User: A tryptophan lies among the strand residues that form much of this site on an archaeal GTP-binding protein. What do the predictions say about editing a minibinder against it?

Target: MKREADLRFKITMCGDYAVGKTSVCRRFTGKSFKKSYKATIGVDLYTKVMNVKNLVVNLQIWDLGGQARFEQILPSYFRGSNGSLVLFDLTRRETLKSISRWLKKVRNTAKSPTSILIGNKADLESLRSIDRSEAKTIQKKLGLEAYLETSAKENKNIDKAFRTLTEKTIDHIGKAY

Starting binder: GKPESASATFYNRSEDKVLDMVKRYVEKIQKDNEILDFLISIFYDEELGEYTAIVLLLKRKKQ

The predicted pose of the binder on its target:
């Protein structure tokens, strides 16, 4: 029996090059071999169905894989986003410094998007350069709704990141009433 | 004119219907715009039994 989606959310991945956005997407979606017709312009697309708060939620996940040459696409990339995972690399401090810039891009083009902060590559503990308390300080300063540490390699907190984002996005819709 | 982006998403249980939705959208945009680049992705969700189509265009108004 086929299910029907109760909600459909557009989720955008944000973060500097090589923070692991694509690996997180592939780990979460189980890398489906779905038929696609495309002429690639630097955006990868994924889909996943989740059950959250007794609702069937269809997540459409957008992953910007290109370089700055796709700046003209960014407005459509963020338009209509219901939520964003904003990633930095726990081993590279410059990627944490970029978070405010990414948030400005999301907030400038999306109407009241839910955003959570993700410290990725948590499996590389010996290379960690950003401790949890520092990241939580940034999360609160920038008004991000949660902070989680993830590892695509170890499948750590990947489902929880998307579940947390989806739960908060559902709550945001409820508050609009 | 200055290039601008446009996007749309379509859902339908019928592949033919979702392809028609994409075609109609692109045709609507092309009435007043030159299409400079595009991404069209169509995929099937087995759990929901439906197709999703995503259209992303880079366009420029015709003169």
């Amino acid at each position: 029996m086929k299910r029907e989606a109760d909600l459909r959310f557009k989720i955008t991945m944000c973060g500097d090059y090589a923070v692991g956005k694509t690996s997180v997407c592939r780990r979460f979606t189980g890398k489906s071999f779905k038929k696609s017709y495309k002429a690639t312009i630097g955006v990868d697309l994924y889909t996943k169905v989740m059950n959250v708060k007794n609702l069937v939620v269809n997540l459409q996940i957008w992953d910007l894989g290109g370089q700055a040459r796709f700046e003209q696409i960014l407005p459509s990339y963020f338009r209509g986003s219901n939520g964003s995972l904003v990633l930095f690399d726990l081993t590279r401090r410059e990627t944490l410094k970029s978070i405010s810039r990414w948030l400005k891009k999301v907030r400038n083009t999306a109407k009241s998007p839910t955003s959570i902060l993700i410290g990725n590559k948590a499996d590389l503990e010996s290379l960690r350069s950003i401790d949890r308390s520092e990241a939580k300080t940034i999360q609160k300063k920038l008004g991000l709704e949660a902070y989680l540490e993830t590892s695509a390699k170890e499948n750590k907190n990947i489902d929880k990141a998307f579940r947390t984002l989806t739960e908060k996005t559902i709550d945001h819709i409820g508050k609009a009433y | 004119g200055k290039p601008e982006s446009a996007s749309a998403t379509f859902y339908n249980r019928s592949e033919d219907k979702v392809l028609d939705m994409v075609k109609r959208y692109v045709e609507k945009i092309q009435k007043d715009n030159e299409i400079l680049d595009f991404l069209i992705s169509i995929f099937y969700d087995e759990e929901l039994g439906e197709y999703t189509a995503i259209v992303l265009l880079l366009k420029r108004k015709k003169q």

Model: Every structure and outcome here is computed, with no affinity measurement behind it. Each design is compared with the parent sequence, the best one so far. Edited residues belong to the binder, and their partners to the target.

User: Binder loop residue Pro3 grazes target Gln72. Is the effect of p.Pro3Glu on affinity positive, negative or null?

Model: Positive, as predicted, so it enters the parent sequence. Glu3 forms a salt bridge with target Arg69, which proline cannot do. That probably helps, though contacts also shift elsewhere.

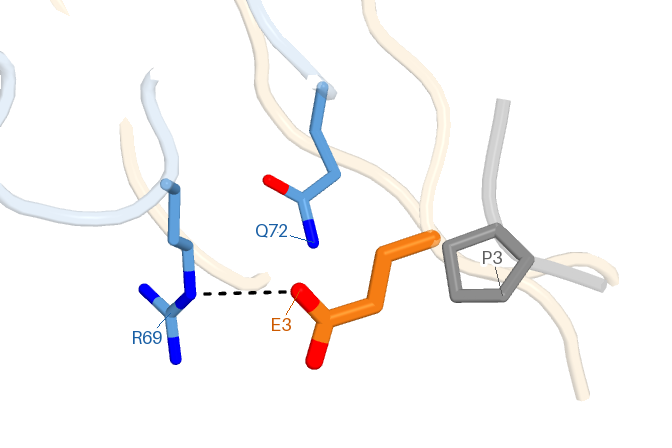
p.Pro3Glu beside Arg69 and Gln72, with the old side chain gray, the new one orange and target residues blue. The close-ups each come from a single predicted structure, whose polar contacts are dashed; the text counts only contacts that most of the models share.

User: Thr9 hydrogen-bonds to target Gln60, while Glu47 brushes Lys2, Arg3 and Val49. Would p.Thr9Ser/p.Glu47Gln make the complex more or less stable?

Model: More stable in the model, and both carry forward. Their contacts are unchanged, while binder Tyr11 gains a hydrogen bond to Gln60. Neither edit can be credited alone.

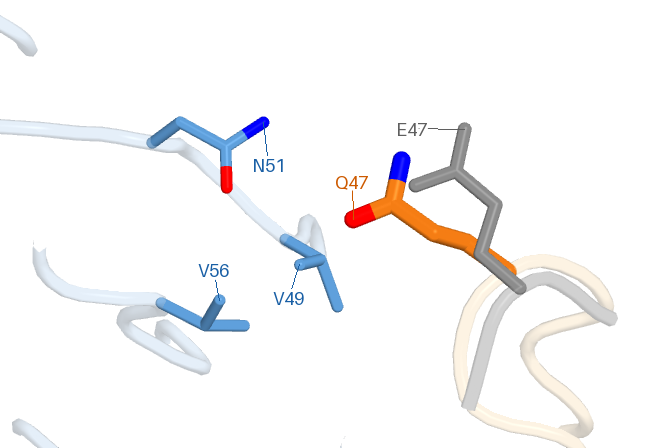
p.Glu47Gln with target Val49, Asn51 and Val56.

User: Leu39 rests against target Lys38, Ile41, Val43 and Leu45. Ile40 and Tyr44 pair backbones with Tyr37 and Phe33, and Gly49 skims Lys2. Is p.Leu39Trp/p.Ile40Ala/p.Tyr44Phe/p.Gly49Ser favourable?

Model: No, it is predicted to be very unfavourable, yielding no reliable complex. Tryptophan may overfill the leucine's space, but the edits are not separated.

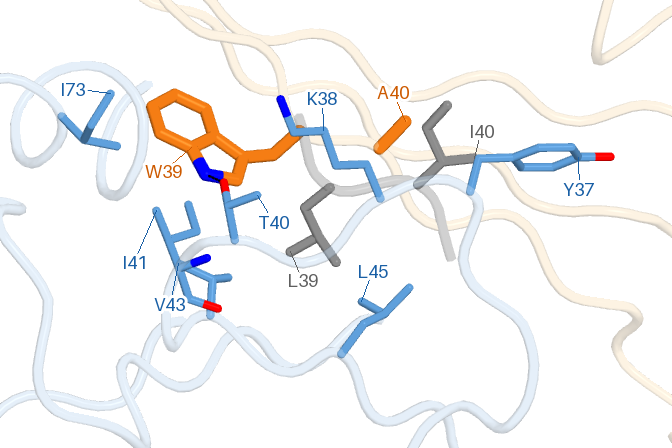
p.Leu39Trp/p.Ile40Ala with target Tyr37, Lys38, Ile41, Val43 and Leu45.

User: Leu56, on the binder's third strand, contacts target Ile41 and Val43. Verdict on p.Leu56Phe?

Model: Strongly detrimental, by prediction. The ring also reaches target Trp62, Ile73 and Ser76, but Glu3 loses its salt bridge. Extra bulk may push the binder out of position despite the added contacts.

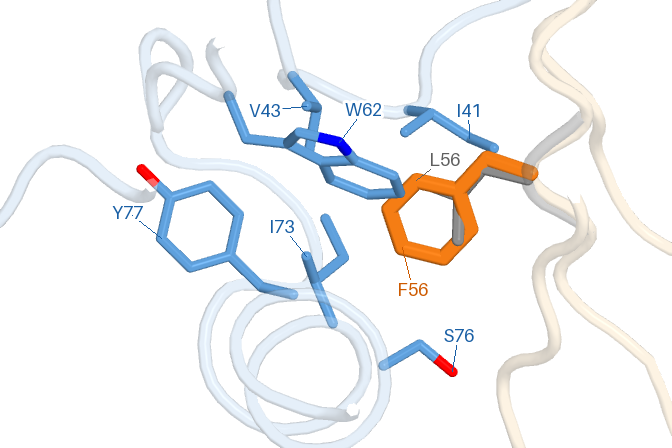
p.Leu56Phe among target Ile41, Val43, Trp62, Ile73 and Ser76.

User: Asp45, on the second strand, lies against target Val49. Would p.Asp45Ile be worth keeping?

Model: Yes, predicted binding improves, and it joins the parent sequence. Ile45 only lightly touches Thr47, Val49 and Asn58. The gain may come from removing a charge beside valine, or from isoleucine's preference for strands.

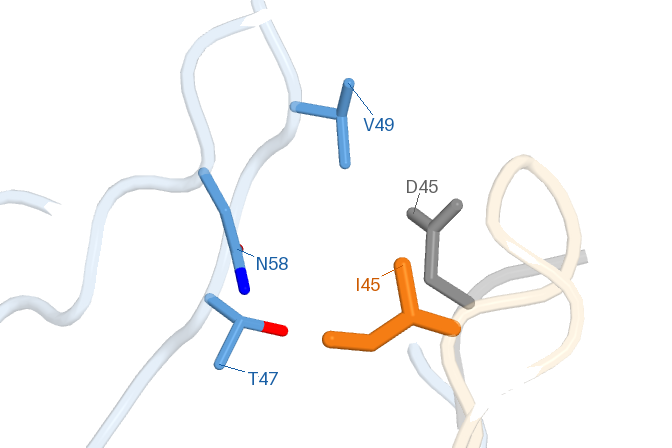
p.Asp45Ile near target Thr47, Val49 and Asn58.

User: Ser41 hydrogen-bonds to target Ser36 and touches Leu45. Does the p.Ser41Tyr variant lose affinity?

Model: Yes, predicted affinity falls. Tyrosine lies against Lys34, Ser36 and Leu45 and hydrogen-bonds to Asp44 instead of Ser36. A small side chain may fit better here.

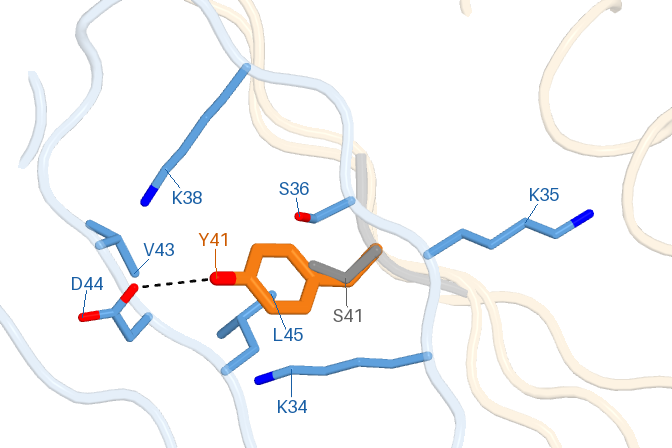
p.Ser41Tyr with target Lys34, Ser36, Asp44 and Leu45.

User: Leu39 still covers target Ile41, Val43 and Leu45. What effect does p.Leu39Lys have?

Model: A negative one, in the prediction. Lysine forms a salt bridge with Asp44 and hydrogen-bonds to the Val43 backbone, but leaves Ile41 and Leu45. Those polar gains apparently cannot replace the hydrophobic packing.

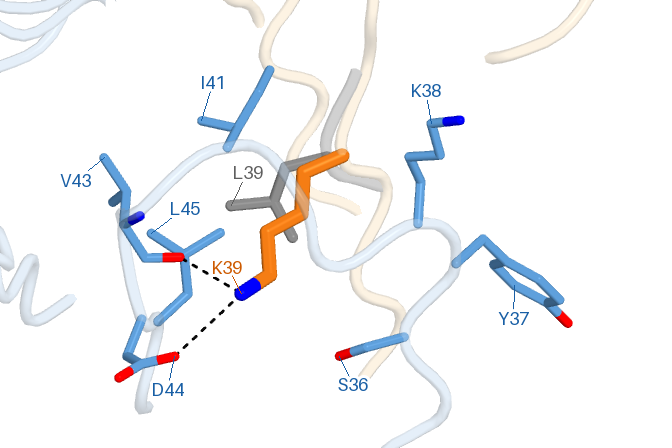
p.Leu39Lys with target Ile41, Val43, Asp44 and Leu45.

User: Gly49 skims target Lys2, and Leu58 leans on helix residue Gln72. More or less stable with p.Gly49Asn/p.Leu58Lys?

Model: Less stable, as modelled. Asn49 finds no lasting partner, Lys58 shifts to Ile73, and binder Arg13 and Glu46 lose their hydrogen bonds to Lys2. Either edit could be responsible.

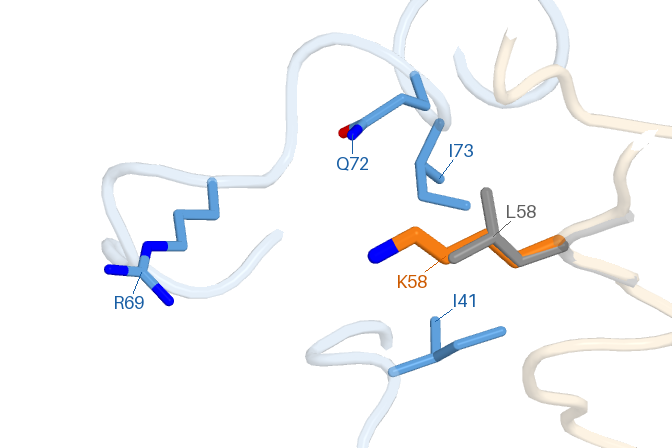
p.Leu58Lys near target Arg69, Gln72 and Ile73.

User: Glu3 now just grazes target Gln72, Ser7 hydrogen-bonds to Arg79, Ser41 bonds to Ser36, and Gln47 touches Val49. Is p.Glu3Pro/p.Ser7Pro/p.Ser41Glu/p.Gln47Glu favourable?

Model: No, the prediction is unfavourable. Glu41 adds a salt bridge with Lys34, but Pro7 loses the bonds to Arg79, having no backbone NH or hydroxyl to offer. That loss, or undoing Glu3, may outweigh the gain.

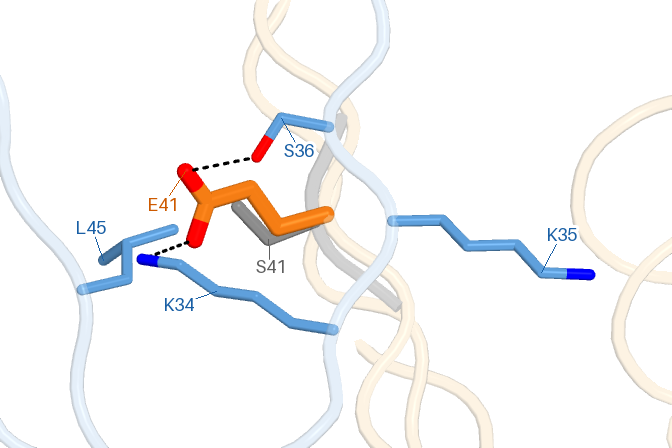
p.Ser41Glu with target Lys34, Lys35, Ser36 and Leu45.

User: Loop residue Leu48 nestles against target Ala5, Val49 and Asn58. Verdict on p.Leu48Asp?

Model: Severely detrimental in the model, with no dependable binding pose. A short, charged side chain probably cannot replace leucine on this largely nonpolar patch.

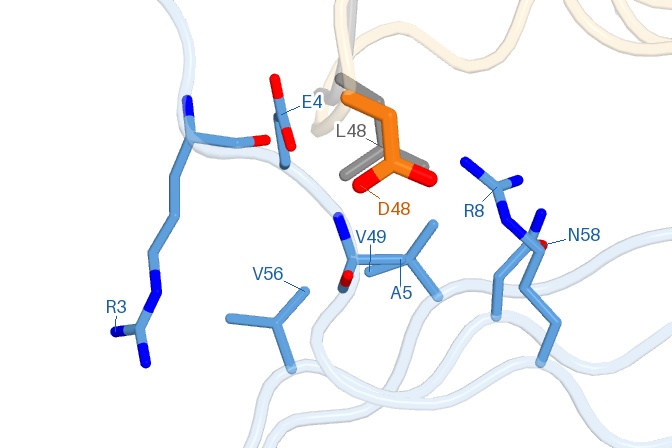
p.Leu48Asp laid onto the parent's pose, near target Ala5, Val49 and Asn58.

User: Glu4 and Glu15 brush target Gln72 and Lys35 respectively. Glu46 bonds to Lys2 through its backbone, and Gln47 touches Val49. Is p.Glu4Ser/p.Glu15Arg/p.Glu46Tyr/p.Gln47Glu worth keeping?

Model: Yes, computed binding improves, and all four enter the parent sequence. Ser4, Tyr46 and Glu47 keep the old contacts, and Arg15 has no steady partner. The contacts don't explain the gain.

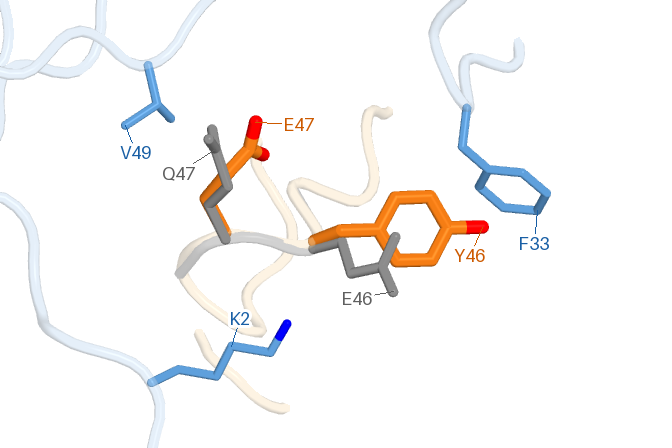
p.Glu46Tyr/p.Gln47Glu with target Lys2, Phe33 and Val49.

User: Ser9 bonds to target Gln60, Phe38 rests on Tyr37 and Lys38, Ile40 pairs with Tyr37, and Leu48 covers Ala5 and Val49. Does p.Ser9Leu/p.Phe38Ala/p.Ile40Lys/p.Leu48Met lose affinity?

Model: Yes, heavily by prediction, and no credible complex emerges. Losing the serine hydroxyl or the aromatic ring could matter, but no single edit can be blamed.

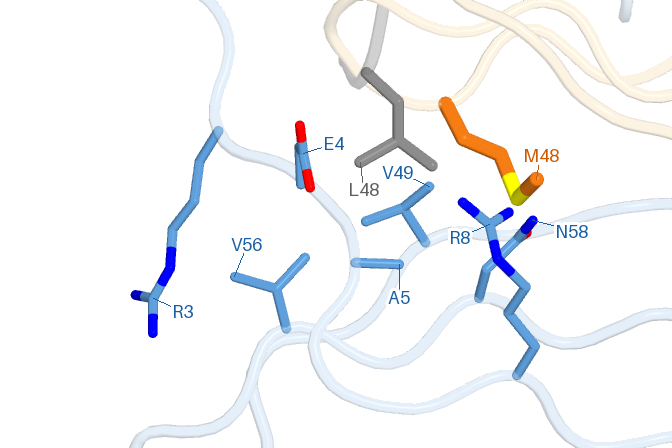
p.Leu48Met laid onto the parent's pose, near target Ala5, Val49 and Asn58.

User: Glu47 lies against target Val49. Is the effect of p.Glu47Asn positive, negative or null?

Model: Strongly negative in the prediction, which finds no convincing pose. Glutamate and glutamine both serve here, so asparagine's shorter reach or different backbone preferences may matter more than charge.

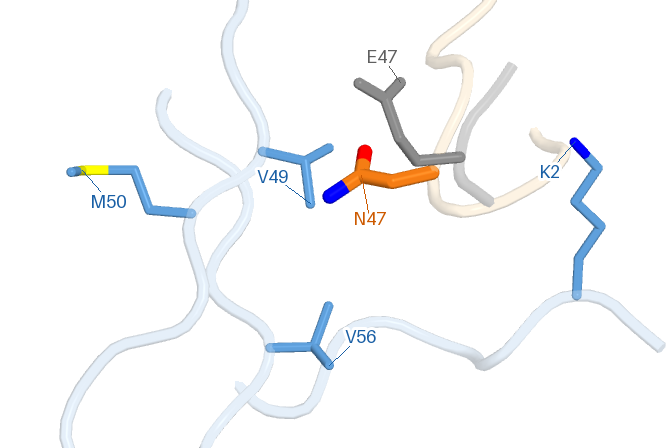
p.Glu47Asn laid onto the parent's pose, near target Lys2, Val49 and Val56.

User: Phe38 contacts target Tyr37 and Lys38, Tyr46 bonds to Lys2, Glu47 touches Val49, and Leu56 meets Ile41 and Val43. More or less stable with p.Phe38Arg/p.Tyr46Phe/p.Glu47Ile/p.Leu56Val?

Model: Far less stable, as computed, with no trustworthy pose. Arginine might repel target Lys38, and valine might fall short of Ile41 and Val43, but neither is tested alone.

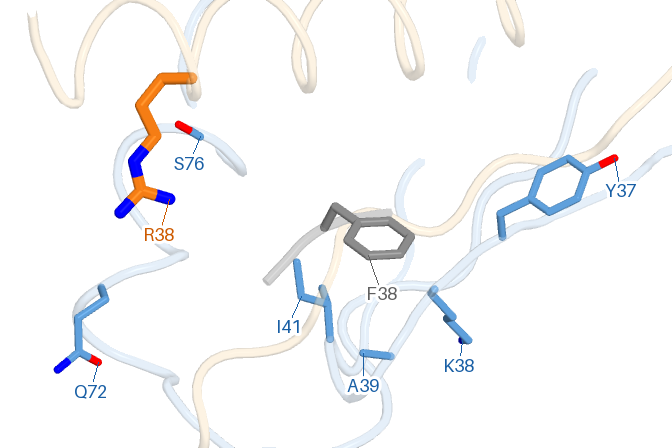
p.Phe38Arg laid onto the parent's pose, near target Tyr37 and Lys38.

User: Arg13 grazes target Lys2 and Glu4, and Phe43 spans Lys34, Leu45, Tyr46 and Thr47. Tyr44 pairs with Phe33, and Glu50 forms a salt bridge with Arg8. Is p.Arg13Ala/p.Phe43Ile/p.Tyr44Ile/p.Glu50Tyr favourable?

Model: No, it is predicted to be highly unfavourable, leaving the binder's placement uncertain. Two aromatic rings and the acid facing Arg8 go together, and any of those losses could contribute.

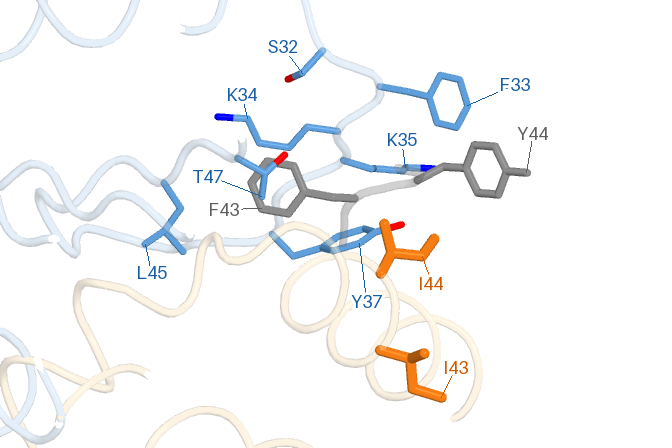
p.Phe43Ile/p.Tyr44Ile laid onto the parent's pose, near target Phe33, Lys34, Leu45 and Thr47.

User: Tyr11 lies against target Arg8, the salt-bridge partner of Glu50. Verdict on p.Tyr11Ile/p.Glu50Tyr?

Model: Very detrimental in the model, again without a reliable complex. Both partners of Arg8 change at once, suggesting that this arginine is an anchor without showing which partner matters more.

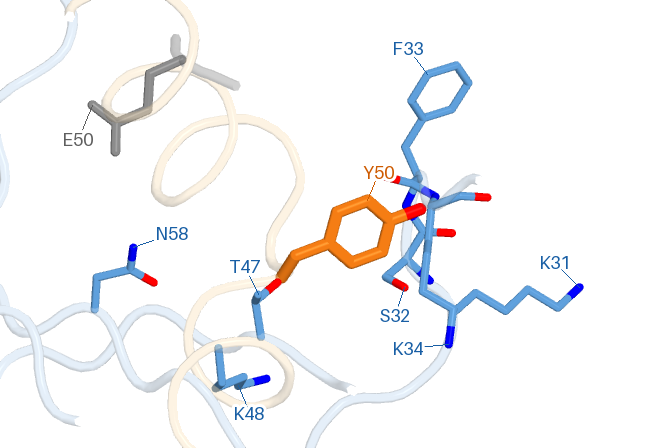
p.Glu50Tyr laid onto the parent's pose, near target Phe33, Lys34, Thr47 and Asn58.

User: Which design is best overall?

Model: The one carrying p.Pro3Glu/p.Glu4Ser/p.Thr9Ser/p.Glu15Arg/p.Asp45Ile/p.Glu46Tyr, with position 47 back at glutamate. It is predicted to bind far better than the starting design, with a confidently modelled interface.

Final binder: GKESSASASFYNRSRDKVLDMVKRYVEKIQKDNEILDFLISIFYIYELGEYTAIVLLLKRKKQ

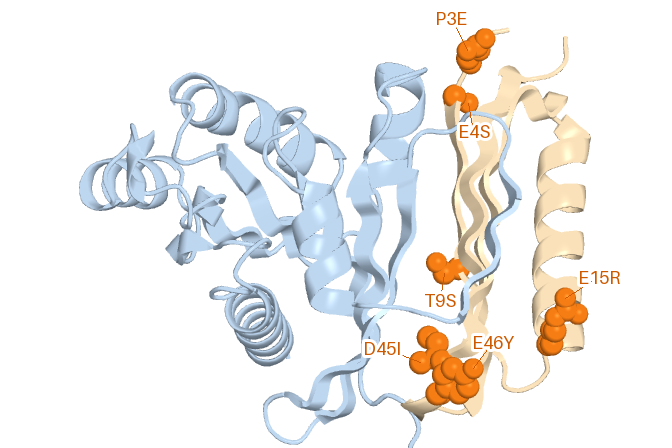
The final complex, with the target pale blue, the binder pale orange and side chains that differ from the start as orange spheres.

User: What does this target want from a binder?

Model: The predictions favor a strand that pairs, through binder positions 40, 42 and 44, with the backbones of target Tyr37, Lys35 and Phe33. Leucines at 39 and 56 cover target Ile41 and Val43, Ile54 meets Trp62, and Leu48 sits against Ala5 and Val49. The favored designs also retain Phe38 and Phe43, although their importance is inferred only from combined edits.

Around this core, the models favor Glu3 near target Arg69, Tyr11 and Glu50 at Arg8, a small serine at 41, isoleucine over aspartate at 45, and glutamate or glutamine at 47. They disfavor lysine at 39, aspartate at 48, asparagine at 47, tyrosine at 41 and phenylalanine at 56, even where the replacement makes new contacts.